The target is NADH dehydrogenase [ubiquinone] 1 alpha subcomplex assembly factor 3, from Alphaproteobacteria.

Target sequence: MELRELNQGGNKLIDSYDKNSFIISGERIEGIAIIFYNFSKKIILDSENEIKKNHLDELISAKPEIDIIIIGHVQGLEFKLTTYIIQLLKSKNIKTEKMITSSACRTYNLLVSENRKVACILFPDEL

Starting minibinder: SRRRRKIRILADFIKGLIEGEEFTSLALLMALKRAVEAEGKVSREDLERLIAILRRLARGEKPTDEDREVFRRVVEQLEQ

Structure prediction before any mutation:
């Protein structure tokens, strides 16, 4: 019987992180990262640290549809999800869970390994 | 390999529990339990101890030093 080895170029994983960056499937992202499936990007927030719809455009339109976002933050860092964004995510049945960034990295990788439709938004410890 | 990468992911998650990271989602802790079970590397005794600890964490309890020793043994077995 011939066994086929599957190429593992699928979903991105968080390999490591330091105080201001993440290594995402071999690529460094310095700053705030959004990751799901084979997609990753850095985002830059305004002085009010508000996550806006345009930061989430790719996530919201992803196929297969994302059903949960893991948000990794630093204790004491304030960021904003407006009522509009919260309601938009609810209307698409996208759940959010907030946790400390180290926990978020581990949780995201676990959920990816279990074939869940998961995205993450990761704030590094220092910007 | 895919299995080696999955074992690293599981071990890293459990190391987070040792470090005192708080997880209140029962569904997430049960996903961890099922994934550890499926690898077939952890002794039945330590798996039963792990499950009992995870249920307490899901209720909001913090891990004890004895719980951390169970976590360490589970990681060692996974990584062997």

All structures and binding effects here are model predictions, not experimental findings.

## Mutant 1: R2->E and F13->I

True or false: a binder with R2->E and F13->I would outperform the starting design, our current lead.

Result: False, it is predicted to bind far worse. The binder's F13 rests against target R106, T107 and L110, while its R2 only grazes target Q8. The mutant cannot be placed reliably. Losing the broad aromatic ring is a plausible cause, though the charge reversal may contribute.

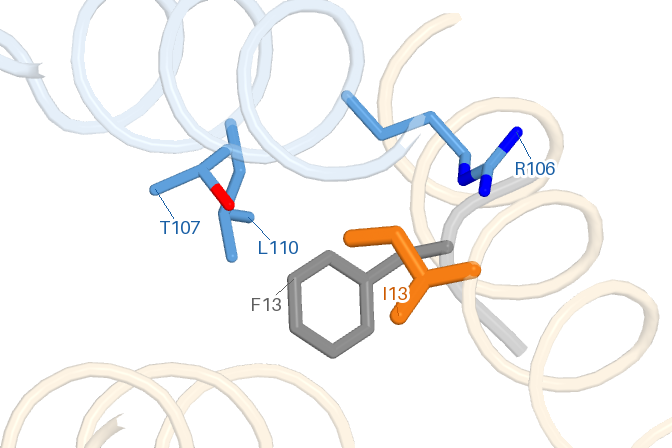
F13->I, with the old side chain in gray, the new one in orange, and target R106, T107 and L110 in blue. In every panel, a dashed line is a polar contact in that particular model; the text counts only contacts that most of the models share.

## Mutant 2: R5->F and E19->K

What happens to binding with R5->F and E19->K?

Result: It likely goes down. Binder position 5 keeps its contact with target L13 and adds L3 and L6. However, the binder's E19 salt bridge to target R106 gives way to two neighboring positive charges, whose repulsion may outweigh the extra packing.

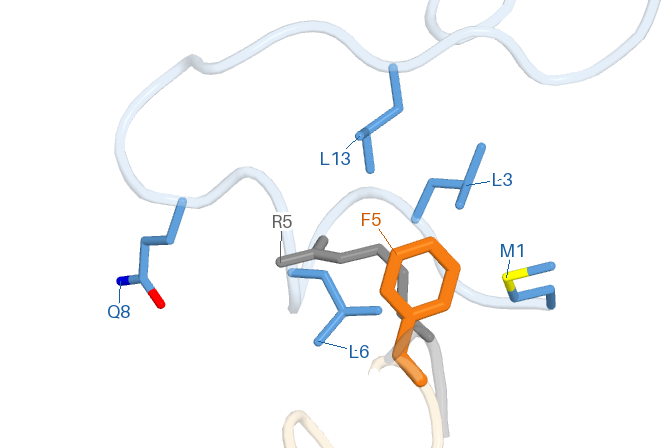
R5->F near target L3, L6 and L13.

## Mutant 3: F13->P and F23->Y

Would the mutant with F13->P and F23->Y bind less well than the current lead?

Result: Yes, far less well, by prediction. In the lead, F13 covers a patch of target helix and F23 meets target S103, but no dependable arrangement emerges for the mutant. Proline removes the aromatic ring and tends to break helices, making it the likelier culprit.

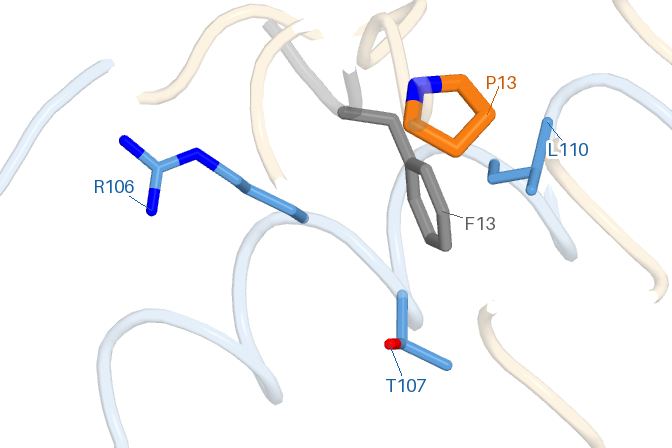
F13->P overlaid on the earlier design's pose, beside target R106, T107 and L110.

## Mutant 4: R2->E and F13->R

Would R2->E and F13->R be worth keeping?

Result: No, predicted binding declines sharply, and the binder's placement becomes uncertain. Arginine at position 13 would bring positive charge toward target R106 and suit the greasy L110 poorly, although its effect cannot be separated from that of R2->E.

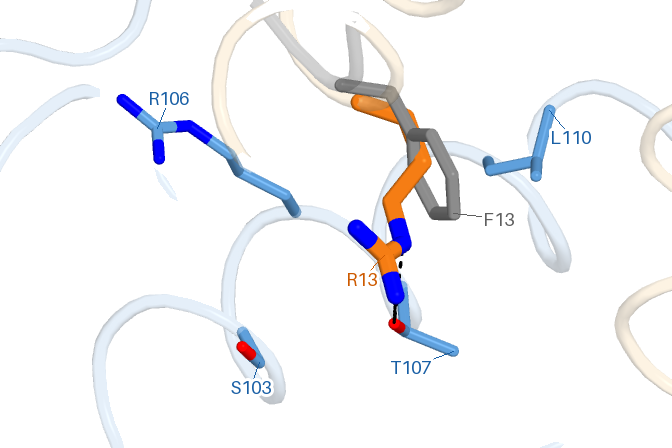
F13->R beside target S103, R106, T107 and L110.

## Mutant 5: D12->N and E21->W

True or false: D12->N with E21->W would beat the current lead.

Result: False, it is expected to bind worse. Binder position 12 retains its backbone hydrogen bond with target R106. Tryptophan at 21 still engages target S103, but drops glutamate's hydrogen bond to S102 and salt bridge to R106, and the binder shifts. Bulk seems a poor replacement for those polar links.

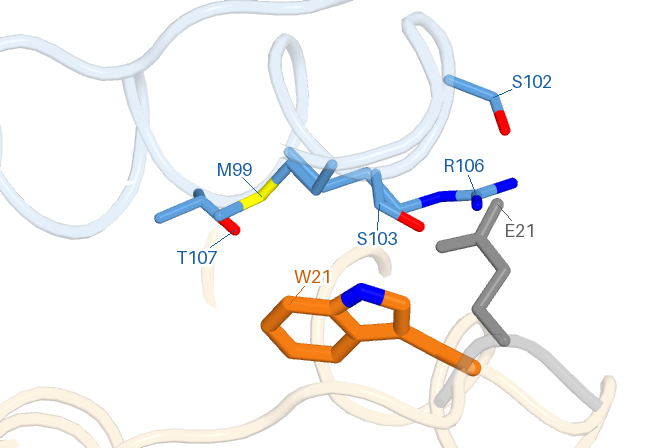
E21->W near target S102, S103 and R106.

## Mutant 6: I9->F and E21->T

How does binding respond to I9->F and E21->T?

Result: It likely falls steeply. The lead's I9 nestles among target L13, N109, L110 and S113, where phenylalanine may be too large. Threonine lacks the reach and charge that binder E21 offers target R106. With no trustworthy model of the bound mutant, both explanations are tentative.

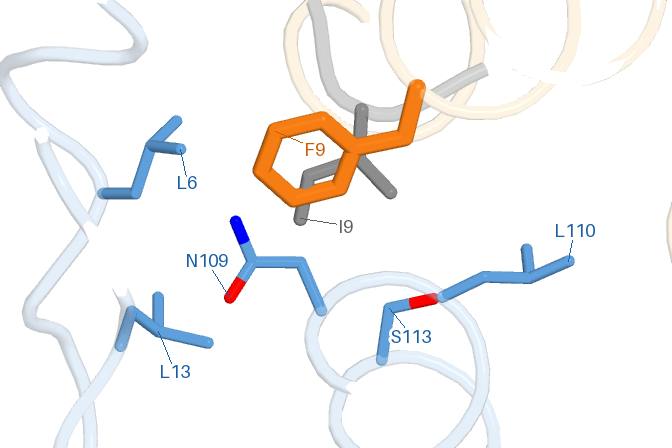
I9->F among target L13, N109, L110 and S113.

## Mutant 7: S25->N

Would S25->N weaken binding relative to the current lead?

Result: No, it is predicted to bind better. S25, in a binder loop, hardly reaches target E97. Asparagine forms a hydrogen bond to it, probably because the longer side chain spans the gap. This mutant becomes the current lead.

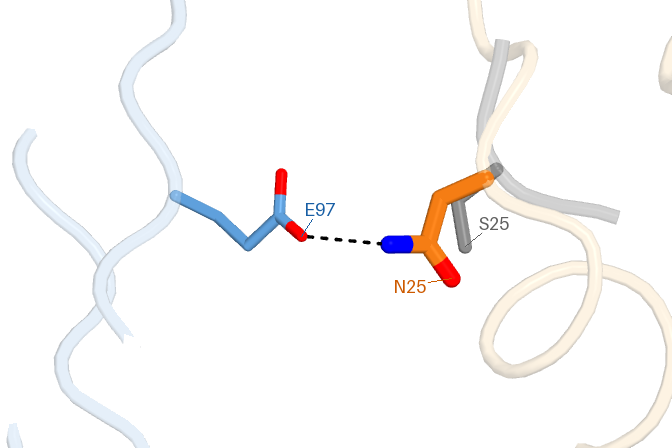
S25->N beside target E97.

## Mutant 8: R5->H

If R5->H were adopted, would it be worth keeping?

Result: No, modelled binding declines. Both side chains lie against target L13, so the contacts offer no clear explanation. Arginine's length or charge may matter.

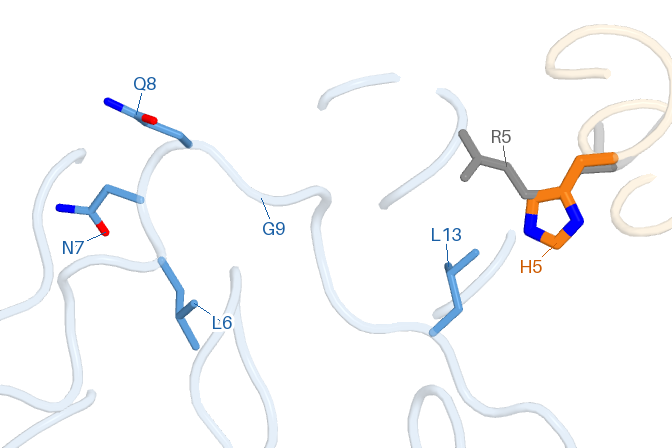
R5->H near target L6, Q8 and L13.

## Mutant 9: E19->R and E21->W

True or false: E19->R with E21->W would outperform the current lead.

Result: False, computed binding is far worse. Both binder glutamates form salt bridges with target R106. The mutant removes them, adds a positive charge and has no reliable bound position, suggesting that this arginine needs acidic partners.

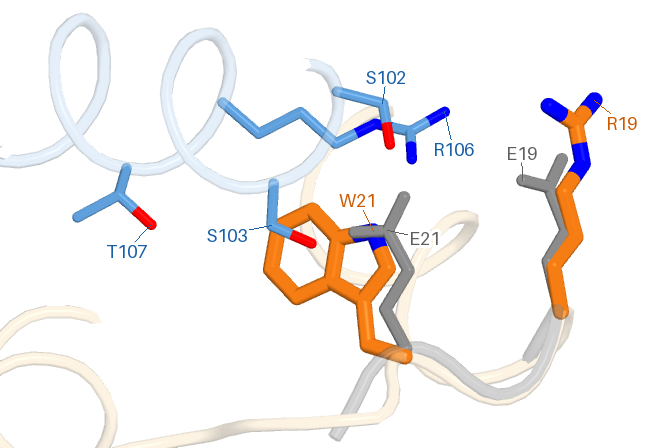
E19->R and E21->W overlaid on the earlier design's pose, near target S102, S103 and R106.

## Mutant 10: R5->F

What happens to binding with R5->F alone?

Result: It likely drops. Phenylalanine preserves the contact with target L13, and binder D12 even gains a salt bridge to target R106, so the contacts do not explain the decline. Like histidine, this ring appears less suitable than a flexible, charged arginine.

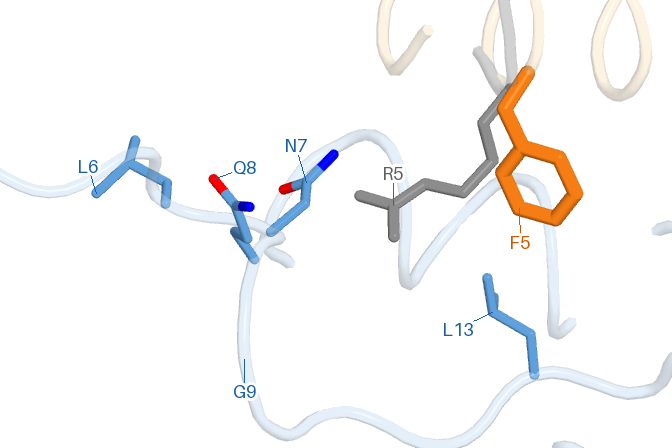
R5->F near target L6, Q8 and L13.

## Mutant 11: K6->Q and F13->L

Would the mutant with K6->Q and F13->L bind less well than the current lead?

Result: Yes, weaker binding is predicted. Glutamine gives up the salt bridge to target E114, and leucine only brushes target R106 and L110. The binder shifts, gaining some packing elsewhere but losing its N25 hydrogen bond to target E97. Either substitution could be responsible.

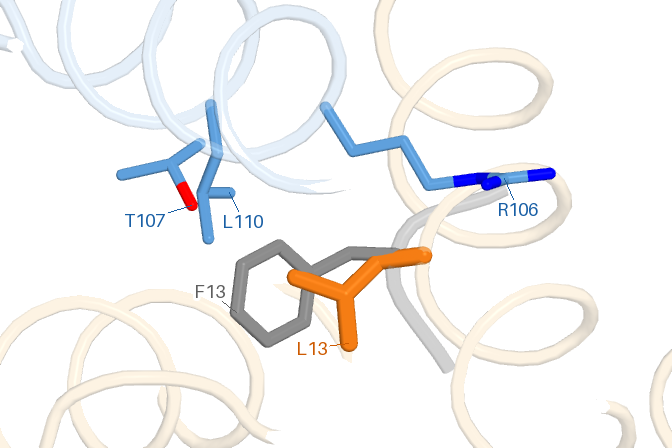
F13->L beside target R106, T107 and L110.

## Mutant 12: A35->R

Is A35->R worth adopting?

Result: No, predicted binding declines. A35, on the binder's second helix, touches target E114, and arginine adds a salt bridge there. Meanwhile, binder K6 loses its own bridge to E114 and binder I9 parts from target S113. The new charge pair may simply displace an existing one.

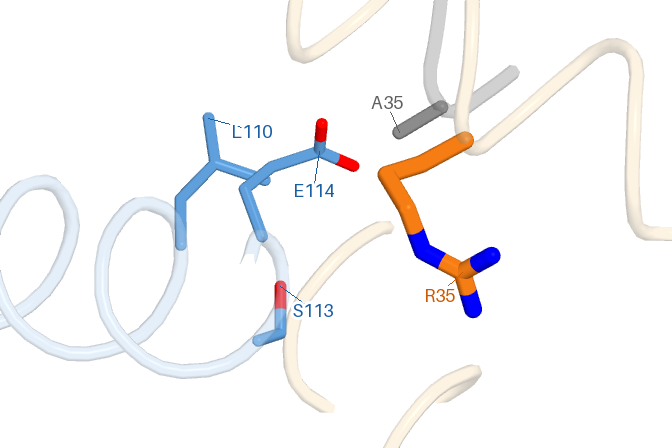
A35->R near target L110, S113 and E114.

## Mutant 13: D12->A and E21->A

True or false: D12->A with E21->A would improve on the current lead.

Result: False, it is expected to bind far worse. The hydrogen bonds these positions make with target S102, S103 and R106 disappear, along with binder E21's salt bridge. Both alanines make only glancing contact, presumably being too short and nonpolar for this patch.

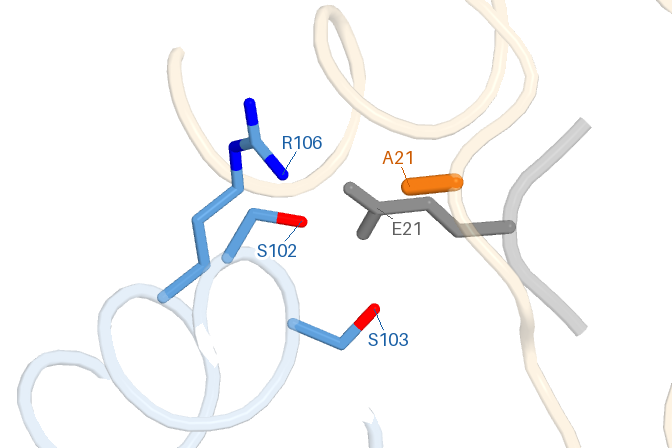
E21->A beside target S102, S103 and R106.

## Mutant 14: K15->R and E39->I

What do K15->R and E39->I do to binding?

Result: It likely goes up. Neither original residue contacts the target consistently. Afterward, binder R15 just skims target R106, and I39 still has no lasting contact. The binder repositions, bringing its F23, T24 and L26 against target R106, E97 and L111, respectively, while losing links from its K6, F13 and N25 to target E114, T107 and E97. The benefit may be indirect, and neither substitution can take sole credit. Both join the current lead.

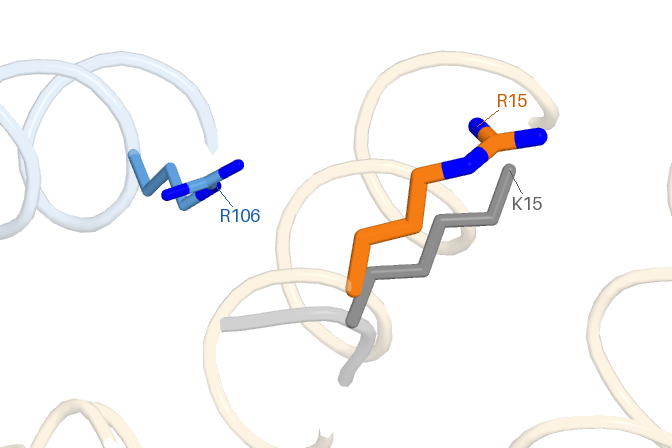
K15->R near target R106.

## Mutant 15: F13->Y

Would the F13->Y mutant bind less well than the current lead?

Result: Yes, it is predicted to bind far less well. Binder F13 now leans on target L110, whereas tyrosine also reaches R106 and T107. Yet binder F23 leaves target R106, and binder R34 loses its hydrogen bonding to target S113. The added hydroxyl may be hard to accommodate, and more contact at one position need not mean a better interface.

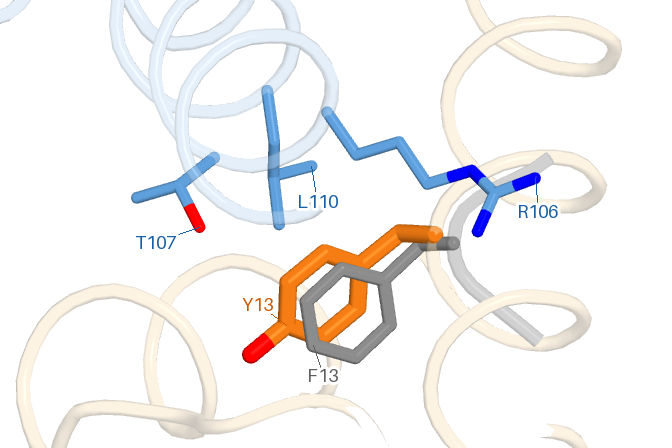
F13->Y beside target R106, T107 and L110.

## Mutant 16: L28->I and A35->G

Would L28->I and A35->G be worth keeping?

Result: Yes, modelled binding improves. In the current lead, neither second-helix position holds a stable target contact. Isoleucine now settles against target T107, while glycine lightly touches target E114. The binder shifts again, giving up the packing gained in mutant 14 but restoring its K6 bridge to E114 and its F13 contact with T107. Together, the substitutions may seat the helices better, and both are kept.

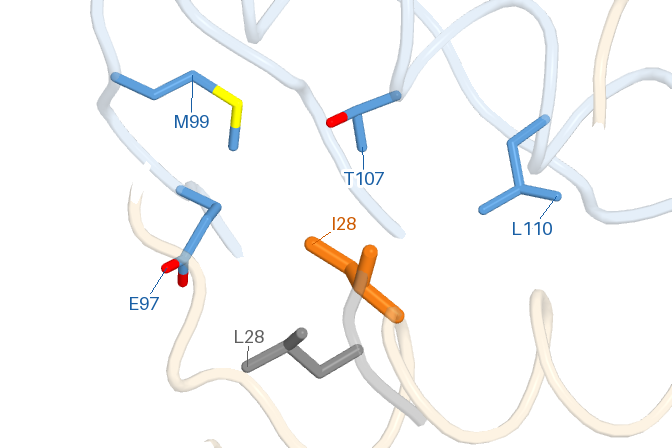
L28->I with the old binder overlaid on the new pose, near target E97, M99, T107 and L110.

## What this target wants

The best design overall is mutant 16, which carries K15->R, S25->N, L28->I, A35->G and E39->I. It has a confidently modelled interface and is predicted to bind far better than the start.

Final sequence: SRRRRKIRILADFIRGLIEGEEFTNLAILMALKRGVEAIGKVSREDLERLIAILRRLARGEKPTDEDREVFRRVVEQLEQ

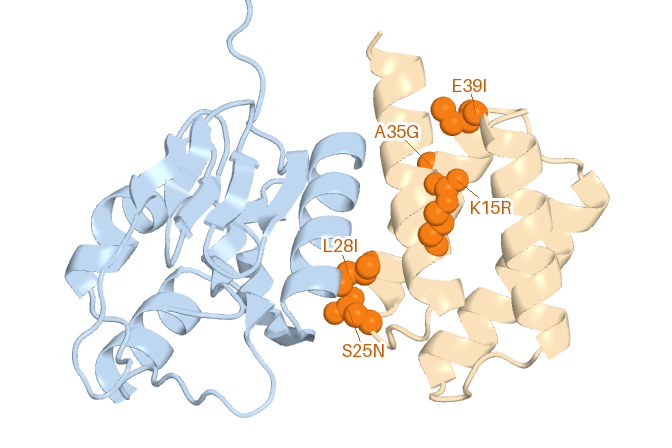
The final complex, with the target in pale blue, the binder in pale orange and side chains that differ from the start as orange spheres.

The predictions favor a closely fitting hydrophobic center, with binder I9 and F13 around target L110 and binder I28 against target T107. Beside it, they favor acidic binder residues D12, E19 and E21 around target R106, with E21 also hydrogen bonding to target S102 and S103. At the edges, the preferred binder offers R5 to target L13, a positive K6 to target E114, and the N25 amide to target E97.

They argue against aromatic rings at binder position 5, tyrosine at 13 and a competing arginine at 35. Other replacements for F13, extra bulk at 9, and removing or reversing the charges facing target R106 also look unfavorable, though that evidence comes from paired substitutions.